The target is a thioredoxin domain-containing protein from Dictyosteliales.

Target sequence: MGLVKKIIVTSPTEFSSAIKEATSLSKVVFVSFISSLDKATCSLWCRDCQISEPVVNEAVEKSNKDIYLVECQIEREGYKGNPDHPYRTDPNIKLTAIPTLFVWTKEQNRLVEEDCADLEKVNKLIDGAF

Starting minibinder sequence: GLSDEEVDRFVEEILREFREKLERFRSVSSADVIAFLRERGLGARDAFRVIRRFNEKNGGRYRLRQSPELEELRREAQ

Here is the predicted structure of the unmutated complex.
């Protein structure tokens, strides 16, 4: 089955509507926070995100579960060095690092940074959500 | 090198070749796209130009996923 739907969020103001849409379609929703793309280099601006992104995508595409994913892309400008960034202050998110991956409403058991590049940990998070 | 028109044609070819993955996953591996372009005879500089143009035109809608092959291509294209 694999990835059924990915909703891309390019601005924090879109998060609430994206999560509402995803949860209307499934009781299990994954939320991912990654850096946006640098247009000149074609690379995600955060190196940890460059490493984790293909691992997470492989895991969701090859899973035997029906995966609904909300992928939040974060622009470097406005995020780096800004403790007031909406994802950092939102009490339901409390973002501390990117990449970050968790099951919506079960955000305490999140994967952060290099853990998001560990396929075994990503698969365990996915499987544990069902 | 490729003309701007040829670059745009290859972007359309990527959209066509990988349509199912792009529509379903909003993404496809950059490694697969690079292999596709290399099979069509593009050198590193031209292939990287096509990828950058793809991201310019489609990056708000589709992602070419990160890969070691993309890092290698970028270095080779310099």
């Amino acid at each position: 089955m694999g990835l059924v739907k990915k909703i891309i969020v390019t601005s924090p103001t879109e998060f609430s509507s994206a999560i509402k849409e995803a949860t209307s379609l499934s009781k299990v929703v994954f939320v991912s926070f990654i850096s946006s793309l640098d247009k000149a280099t074609c690379s995600l601006w955060c190196r940890d995100c460059q490493i984790s992104e293909p691992v997470v995508n492989e895991a969701v595409e090859k899973s035997n579960k029906d995966i609904y994913l909300v992928e939040c892309q974060i622009e470097r400008e406005g995020y780096k060095g800004n403790p007031d960034h909406p994802y950092r202050t939102d009490p339901n998110i409390k973002l501390t690092a990117i990449p970050t991956l968790f099951v919506w409403t079960k955000e305490q058991n999140r994967l952060v940074e290099e853990d998001c590049a560990d396929l075994e940990k990503v698969n365990k998070l996915i499987d544990g959500a069902f | 090198g490729l003309s701007d028109e040829e670059v745009d044609r290859f972007v359309e070819e990527i959209l066509r070749e990988f349509r199912e993955k792009l529509e379903r996953f909003r993404s496809v591996s950059s490694a697969d796209v690079i292999a596709f372009l290399r099979e069509r005879g593009l050198g590193a500089r031209d292939a990287f130009r096509v990828i950058r143009r793809f991201n310019e035109k489609n990056g708000g809608r589709y992602r070419l996923r990160q890969s070691p092959e993309l890092e290698e291509l970028r270095r080779e294209a310099q």

Nothing was measured at the bench: every structure and every effect on binding is a model's prediction.

## Round 1

Taken together, p.Phe25Tyr/p.Asn55Asp/p.Gln66Glu were predicted to strongly disfavor binding relative to the starting design, which remained the template (the best design so far). Binder Phe25 had rested against target Leu3 and Glu61, and Asn55 against target Leu37, while Gln66 hydrogen-bonded to the target backbone at Cys42 and Leu44. The variant could not be placed reliably. Glutamate cannot donate hydrogen bonds as glutamine does, which may have contributed.

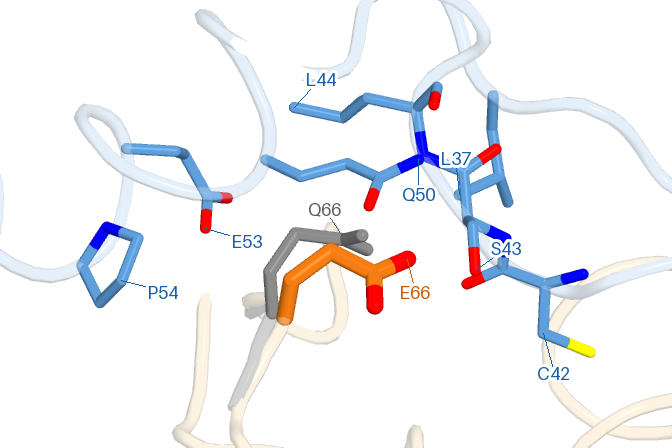
The p.Gln66Glu edit overlaid on the earlier pose, with the old side chain gray, the new one orange and target residues, including Cys42, Leu44 and Glu53, blue. Each close-up shows one of several predicted models, with close polar atoms joined by dashes; the description keeps to bonds found in a majority of the models.

## Round 2

Placed in the template, p.Ser27Asp/p.Arg65Gln/p.Arg74Leu seemed highly unfavorable to predicted binding. Binder Asp27 gained a salt bridge to target Lys6, and Leu74 kept the contact with target Thr41. However, the shorter, neutral Gln65 reached only target Asn57, giving up arginine's contacts with Glu53 and Glu61. Losing a positive charge beside those acids plausibly outweighed the gain.

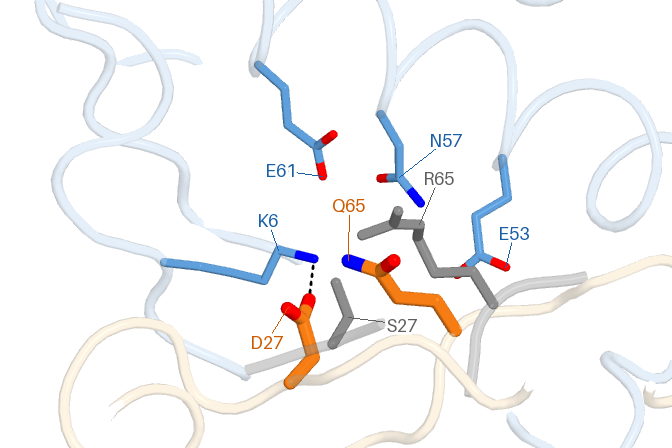
The p.Arg65Gln/p.Ser27Asp edits with target Lys6, Glu53, Asn57 and Glu61.

## Round 3

The computed annotation for p.Arg63Lys/p.Arg65Lys/p.Arg74Pro was strongly affinity-reducing. Binder Arg63 and Arg65 had formed salt bridges with target Glu53 and Glu61, respectively, but no dependable complex now emerged. Lysine keeps arginine's charge with fewer hydrogen-bonding options, and proline could have distorted the fourth helix where it met target Thr41.

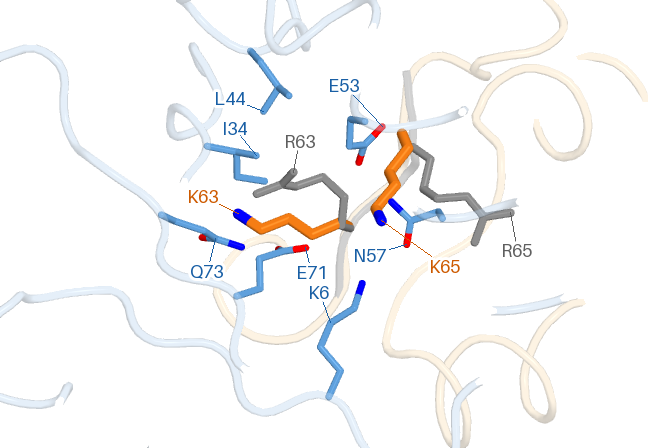
The p.Arg63Lys/p.Arg65Lys edits overlaid on the earlier pose, near target Glu53, Asn57 and Gln73.

## Round 4

With p.Ile51Arg/p.Gln66Lys/p.Arg74Ile under evaluation, the binder was predicted to be far looser than the template. Its position on the target became uncertain. Binder Ile51 and Gln66 had both contacted target Cys42, and Arg74 the adjacent Thr41. Two long, charged replacements may have fitted poorly around that cysteine.

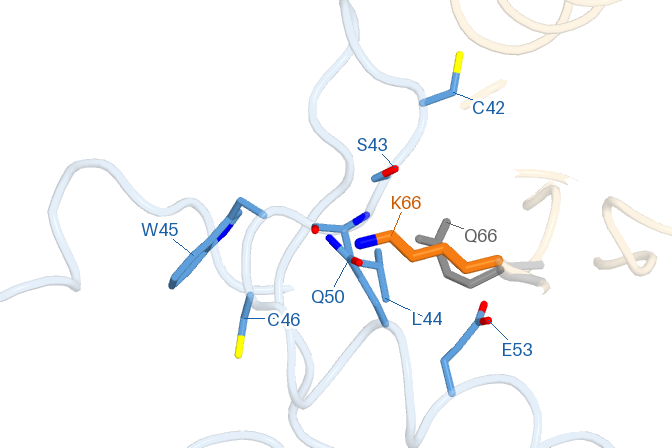
The p.Gln66Lys edit overlaid on the earlier pose, beside target Cys42, Leu44 and Glu53.

## Round 5

On its own, p.Arg26Phe appeared to favor binding in the model, and it entered the template. In this binder loop, arginine had only grazed target Lys6 and Ile8, whereas phenylalanine packed against Leu3 and Lys6. The ring probably suited the leucine and the hydrocarbon stem of the lysine, enough to offset a lost hydrogen bond from binder Arg63 to target Gln73.

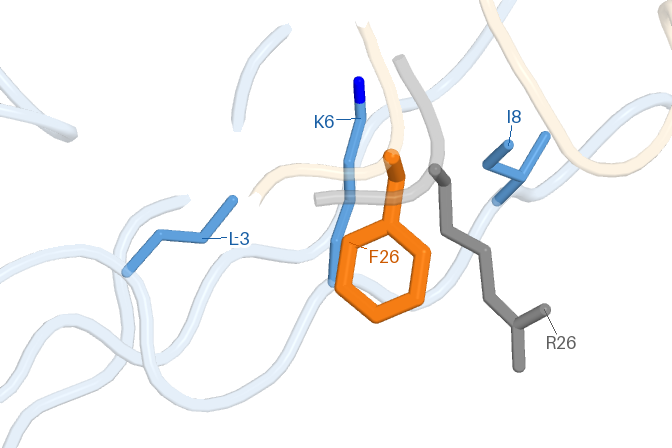
The p.Arg26Phe edit with target Leu3, Lys6 and Ile8.

## Round 6

Within the template, p.Glu5Ala/p.Arg52Gln/p.Glu71Gln seemed inconsequential for predicted binding, and the edits were not kept. Binder position 5 had no lasting target contact either way. Gln52 stayed against target Cys42 and added a hydrogen bond to the Ala40 backbone, while binder position 71 exchanged a salt bridge with target Arg47 for a hydrogen bond to Ser43. Gains and losses may have cancelled.

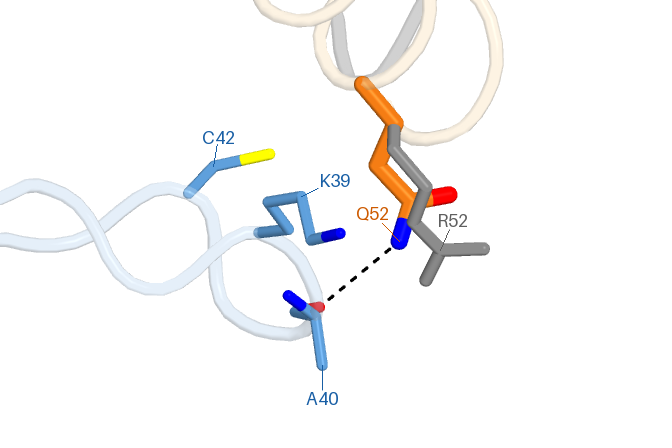
The p.Arg52Gln edit with target Lys39, Ala40 and Cys42.

## Round 7

For p.Phe25Asn/p.Asn55Val/p.Gln66His, the prediction was sharply affinity-reducing. No trustworthy arrangement was found. The same binder positions had changed in round 1, and again the blame could not be apportioned. Asparagine removed the ring lying against target Glu61, and a rigid histidine may have been unable to reproduce glutamine's bonds to the target backbone.

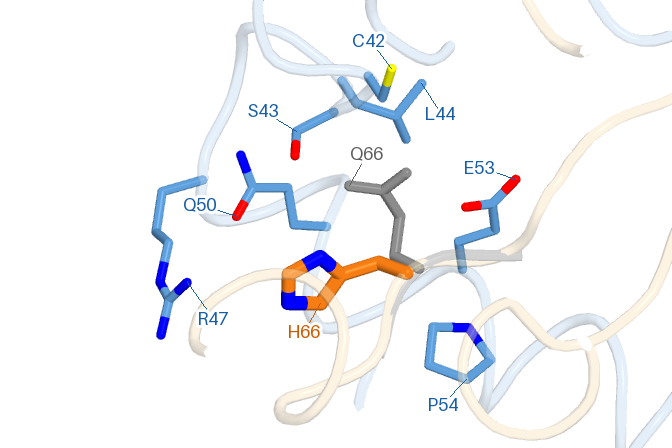
The p.Gln66His edit near target Cys42, Leu44, Gln50 and Glu53.

## Round 8

The edit evaluated was p.Arg24Glu, and the result was expected to bind much more loosely than the template. Arg24, in the binder's first helix, had merely brushed target Met1 and Leu3, and glutamate still brushed Leu3. These contacts did not explain so large a loss, though the charge reversal might have acted at longer range.

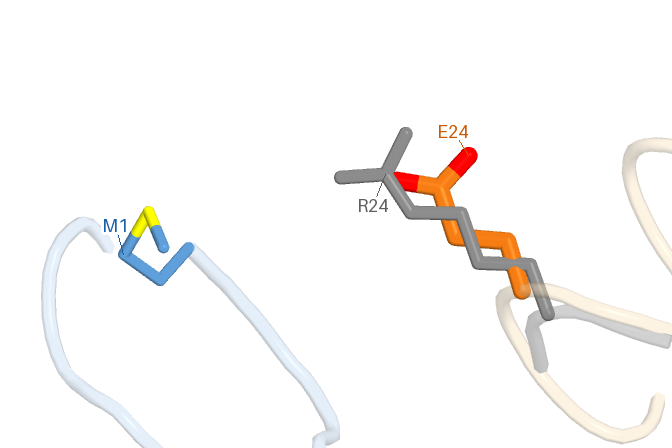
The p.Arg24Glu edit beside target Met1.

## Round 9

As a group, p.Glu13Arg/p.Phe26Arg/p.Arg52Asn appeared to disfavor modelled binding heavily. Binder position 13 had made no regular target contact, but the other edits removed the ring against target Leu3 and shortened a side chain against target Cys42. Without a reliable placement of the variant, the cause stayed unresolved.

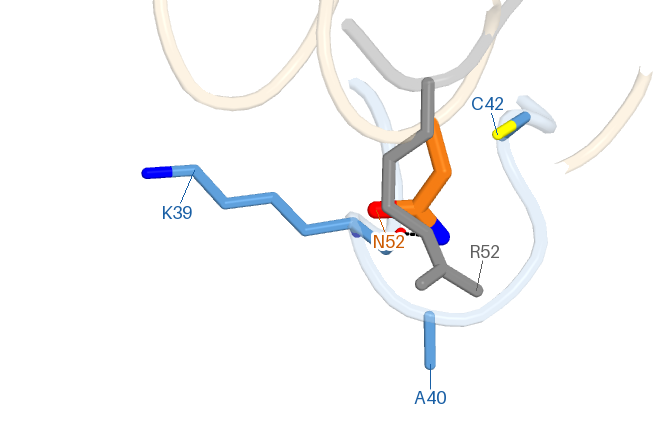
The p.Arg52Asn edit with target Lys39, Ala40 and Cys42.

## Round 10

It seemed that p.Glu71Arg made little difference to predicted binding, so the template stood. This residue in the binder's fourth helix lost its salt bridge to target Arg47 and only skimmed Gln50, while binder Leu70 came away from target Cys42. Tolerance of a full charge reversal suggested that the bridge contributed little.

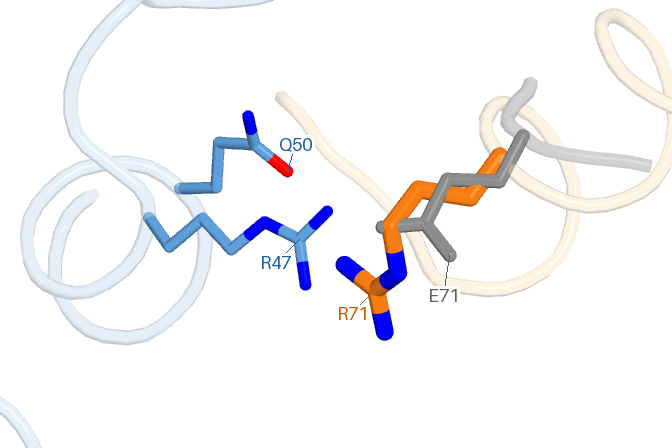
The binder's p.Glu71Arg edit with target Arg47 and Gln50.

## Round 11

The annotation for p.Phe25His/p.Arg52Phe/p.Leu70Met was a large predicted drop in affinity. Binder His25 scarcely reached target Glu61, Met70 kept contact with target Cys42, and Phe52 settled on target Lys39 and Ala40. The whole binder shifted, and its Phe48 and Ile51 both left Cys42. A bulky ring at 52 may have drawn the third helix off its seat.

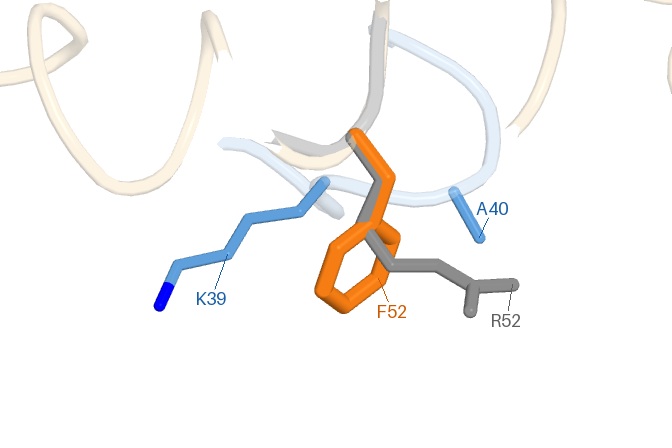
The p.Arg52Phe edit near target Lys39 and Ala40, with the old binder overlaid on the new pose.

## Round 12

Evaluation of p.Phe26Arg/p.Gly59Lys/p.Glu71Gln gave a binder predicted to be tighter than the template, and all three edits were carried forward. Lys59 reached from a binder loop to form a salt bridge with target Glu75, where glycine had offered no steady contact. Arg26 packed against target Lys6 but not Leu3, and Gln71 again traded target Arg47 for Ser43.

Elsewhere, the backbone of binder Phe25 gained a hydrogen bond to target Lys6, and Gln66 lost its bond to target Cys42. The new salt bridge was an attractive explanation, but Lys59 was never tested alone.

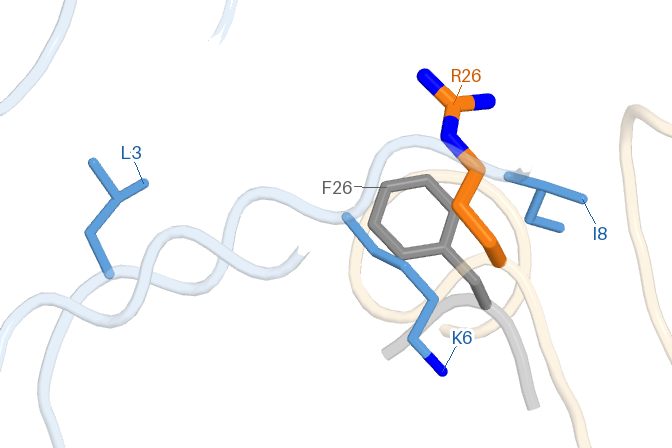
The p.Phe26Arg edit with target Leu3, Lys6 and Ile8.

## Round 13

By itself, p.Leu64Ile appeared to disfavor computed binding. A faint contact with target Leu37 disappeared, although binder Gln66 regained its bond to target Cys42, so the contacts explained little. Isoleucine branches closer to the backbone and may have subtly disturbed the binder strand carrying Arg63 and Arg65.

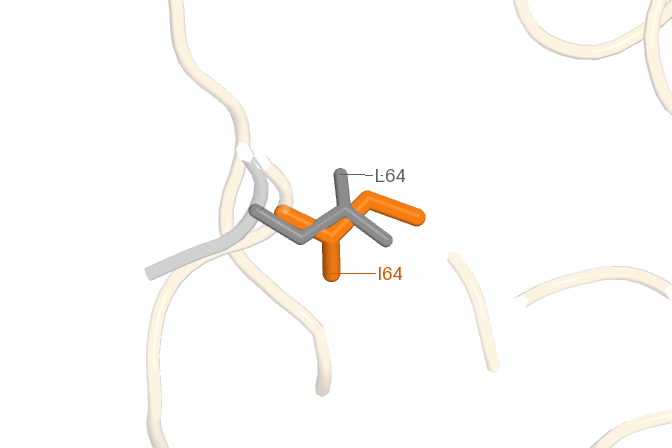
The p.Leu64Ile edit, with no target residue near enough to draw.

## Round 14

Added to the template, p.Phe48Trp/p.Gly60Lys/p.Arg61Tyr seemed very unfavorable to modelled binding. Binder Trp48 covered target Thr41 and Cys42, as phenylalanine had. Binder loop positions 60 and 61 had hardly touched the target, yet neighboring Lys59 lost its bridge to target Glu75, and Arg63 left target Leu37. The edits may have reshaped that loop.

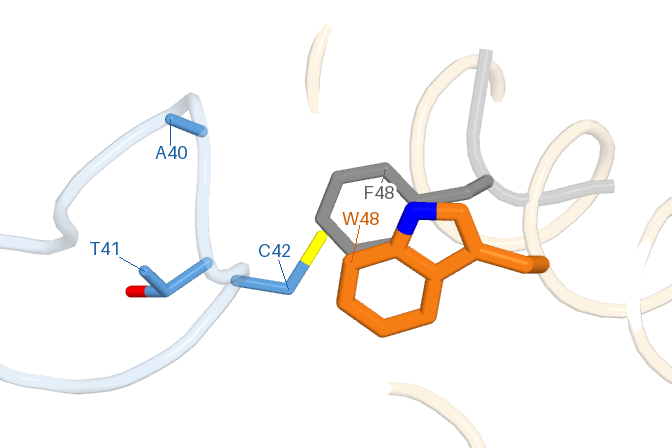
The p.Phe48Trp edit with target Ala40, Thr41 and Cys42.

## Round 15

The model marked p.Phe25His/p.Arg52Pro/p.Arg63Gln as strongly affinity-reducing. Binder His25 retained only glancing contacts. Gln63 hydrogen-bonded to target Gln73 but forfeited arginine's salt bridges with target Glu53 and Glu71, probably a poor trade on an acidic surface. Pro52 still touched target Cys42, though proline lacks the backbone hydrogen that helps hold a helix together.

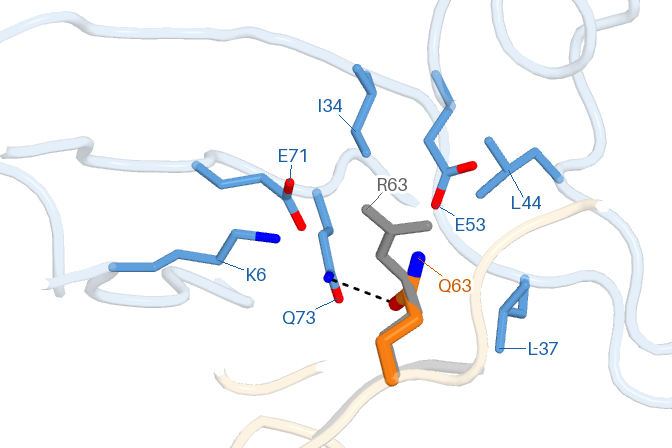
The p.Arg63Gln edit near target Leu37, Glu53, Glu71 and Gln73.

## Round 16

When p.Arg24Tyr/p.Gly60Tyr/p.Arg61Ile was evaluated, predicted binding was far looser than the template's. Binder Arg24 had by now been hydrogen-bonding to the backbone of target Gly2, and the variant had no convincing bound arrangement. Removing two positive charges or crowding the glycine's loop could each have mattered.

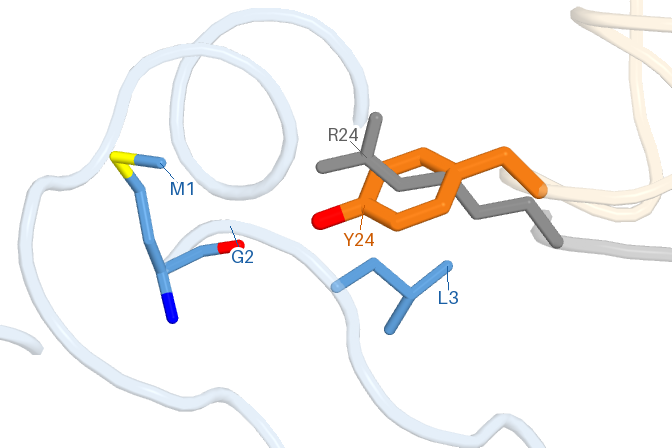
The p.Arg24Tyr edit with target Met1, Gly2 and Leu3.

## Round 17

In combination, p.Ile51Leu/p.Arg52Gln/p.Arg74His appeared to favor predicted binding, and this variant became the template. In the binder's third helix, Leu51 eased away from target Cys42, while Gln52 kept that contact and hydrogen-bonded to the backbone of target Lys39. His74 preserved the packing against target Thr41. Binder Phe48 also reached target Ala40, although Gln71 lost its bond to target Ser43.

The helix may have fitted this target loop better. Gln52 could not take sole credit, having also appeared in the neutral combination of round 6.

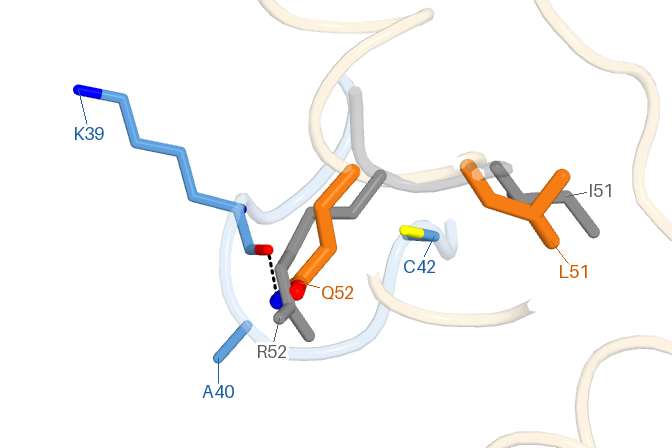
The p.Arg52Gln/p.Ile51Leu edits with target Lys39, Ala40 and Cys42.

## Round 18

In this template, p.Arg26Gln/p.Arg65Lys/p.Leu70Phe seemed strongly unfavorable to computed binding. Binder Gln26 moved from target Lys6 to Ile8, Lys65 maintained the bridge to target Glu61, and Phe70 stayed on target Cys42. The cost may have been indirect: binder Phe25 lost its contacts with target Lys6 and Glu61 while gaining Val4, and Phe48 left target Ala40.

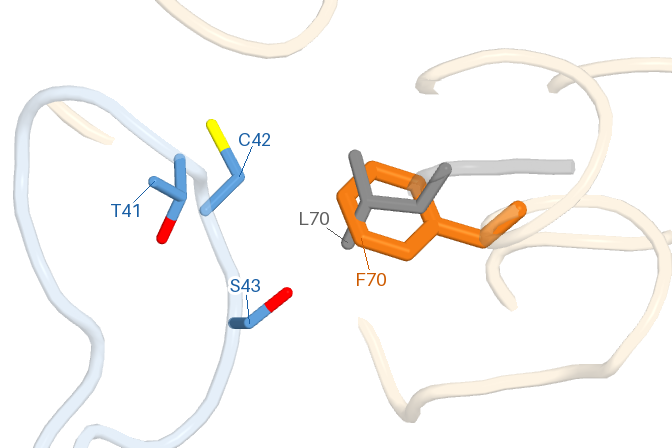
The p.Leu70Phe edit with target Thr41, Cys42 and Ser43.

## Round 19

The predicted annotation for p.Gly60Ala was strongly affinity-reducing, and the template was retained. Both residues lay only lightly against target Ile8. Nevertheless, binder Lys59 lost its bridge to target Glu75, as in round 14, and Phe25 lost its backbone bond to target Lys6. Glycine permits backbone angles that other residues resist, and this binder loop probably needed them.

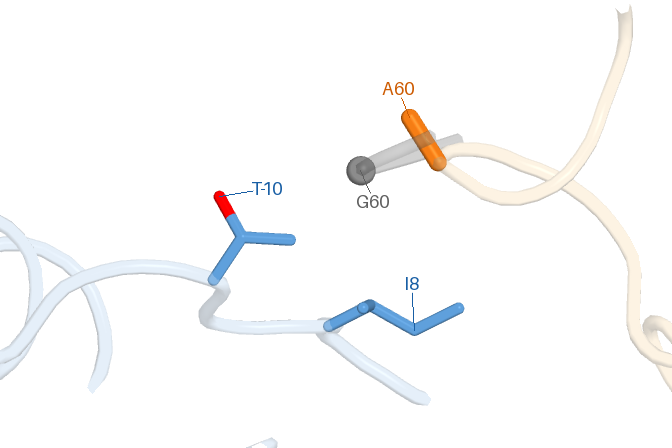
The p.Gly60Ala edit with target Ile8 and Thr10.

## The resulting design

The best design came from round 17 and was predicted to bind far better than the start. It carried p.Ile51Leu/p.Arg52Gln/p.Gly59Lys/p.Glu71Gln/p.Arg74His, with position 26 back at arginine.

Final sequence: GLSDEEVDRFVEEILREFREKLERFRSVSSADVIAFLRERGLGARDAFRVLQRFNEKNKGRYRLRQSPELQELHREAQ

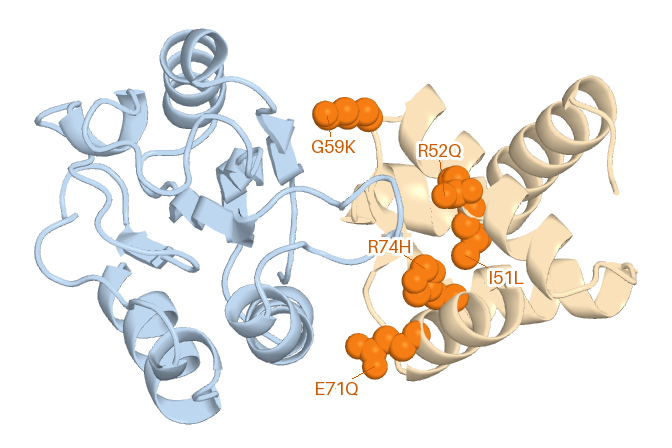
The final complex, with the target pale blue, the binder pale orange and side chains differing from the start as orange spheres.

Around the target loop from Lys39 to Leu44, the predictions favored nonpolar packing combined with neutral amides that bond to the backbone. Binder Phe48 and Leu70 lay against target Cys42, His74 against Thr41 and Asn55 against nearby Leu37, while binder Gln52 and Gln66 supplied the hydrogen bonds.

Opposite the target's acids, they favored positive side chains: binder Lys59 for target Glu75, Arg63 for target Glu53 and Glu71, and Arg65 for target Glu61. Near target Leu3 and Lys6, they favored keeping binder Phe25, with phenylalanine or arginine at 26 depending on the accompanying edits.

The clearest things to avoid in the binder came from single edits: glutamate at 24, even a small side chain at Gly60 and, less severely, isoleucine at 64. Replacing Phe25, Arg63, Arg65 or Gln66, or putting proline in a contacting helix, always accompanied a large predicted loss, although those edits were only tried in combination.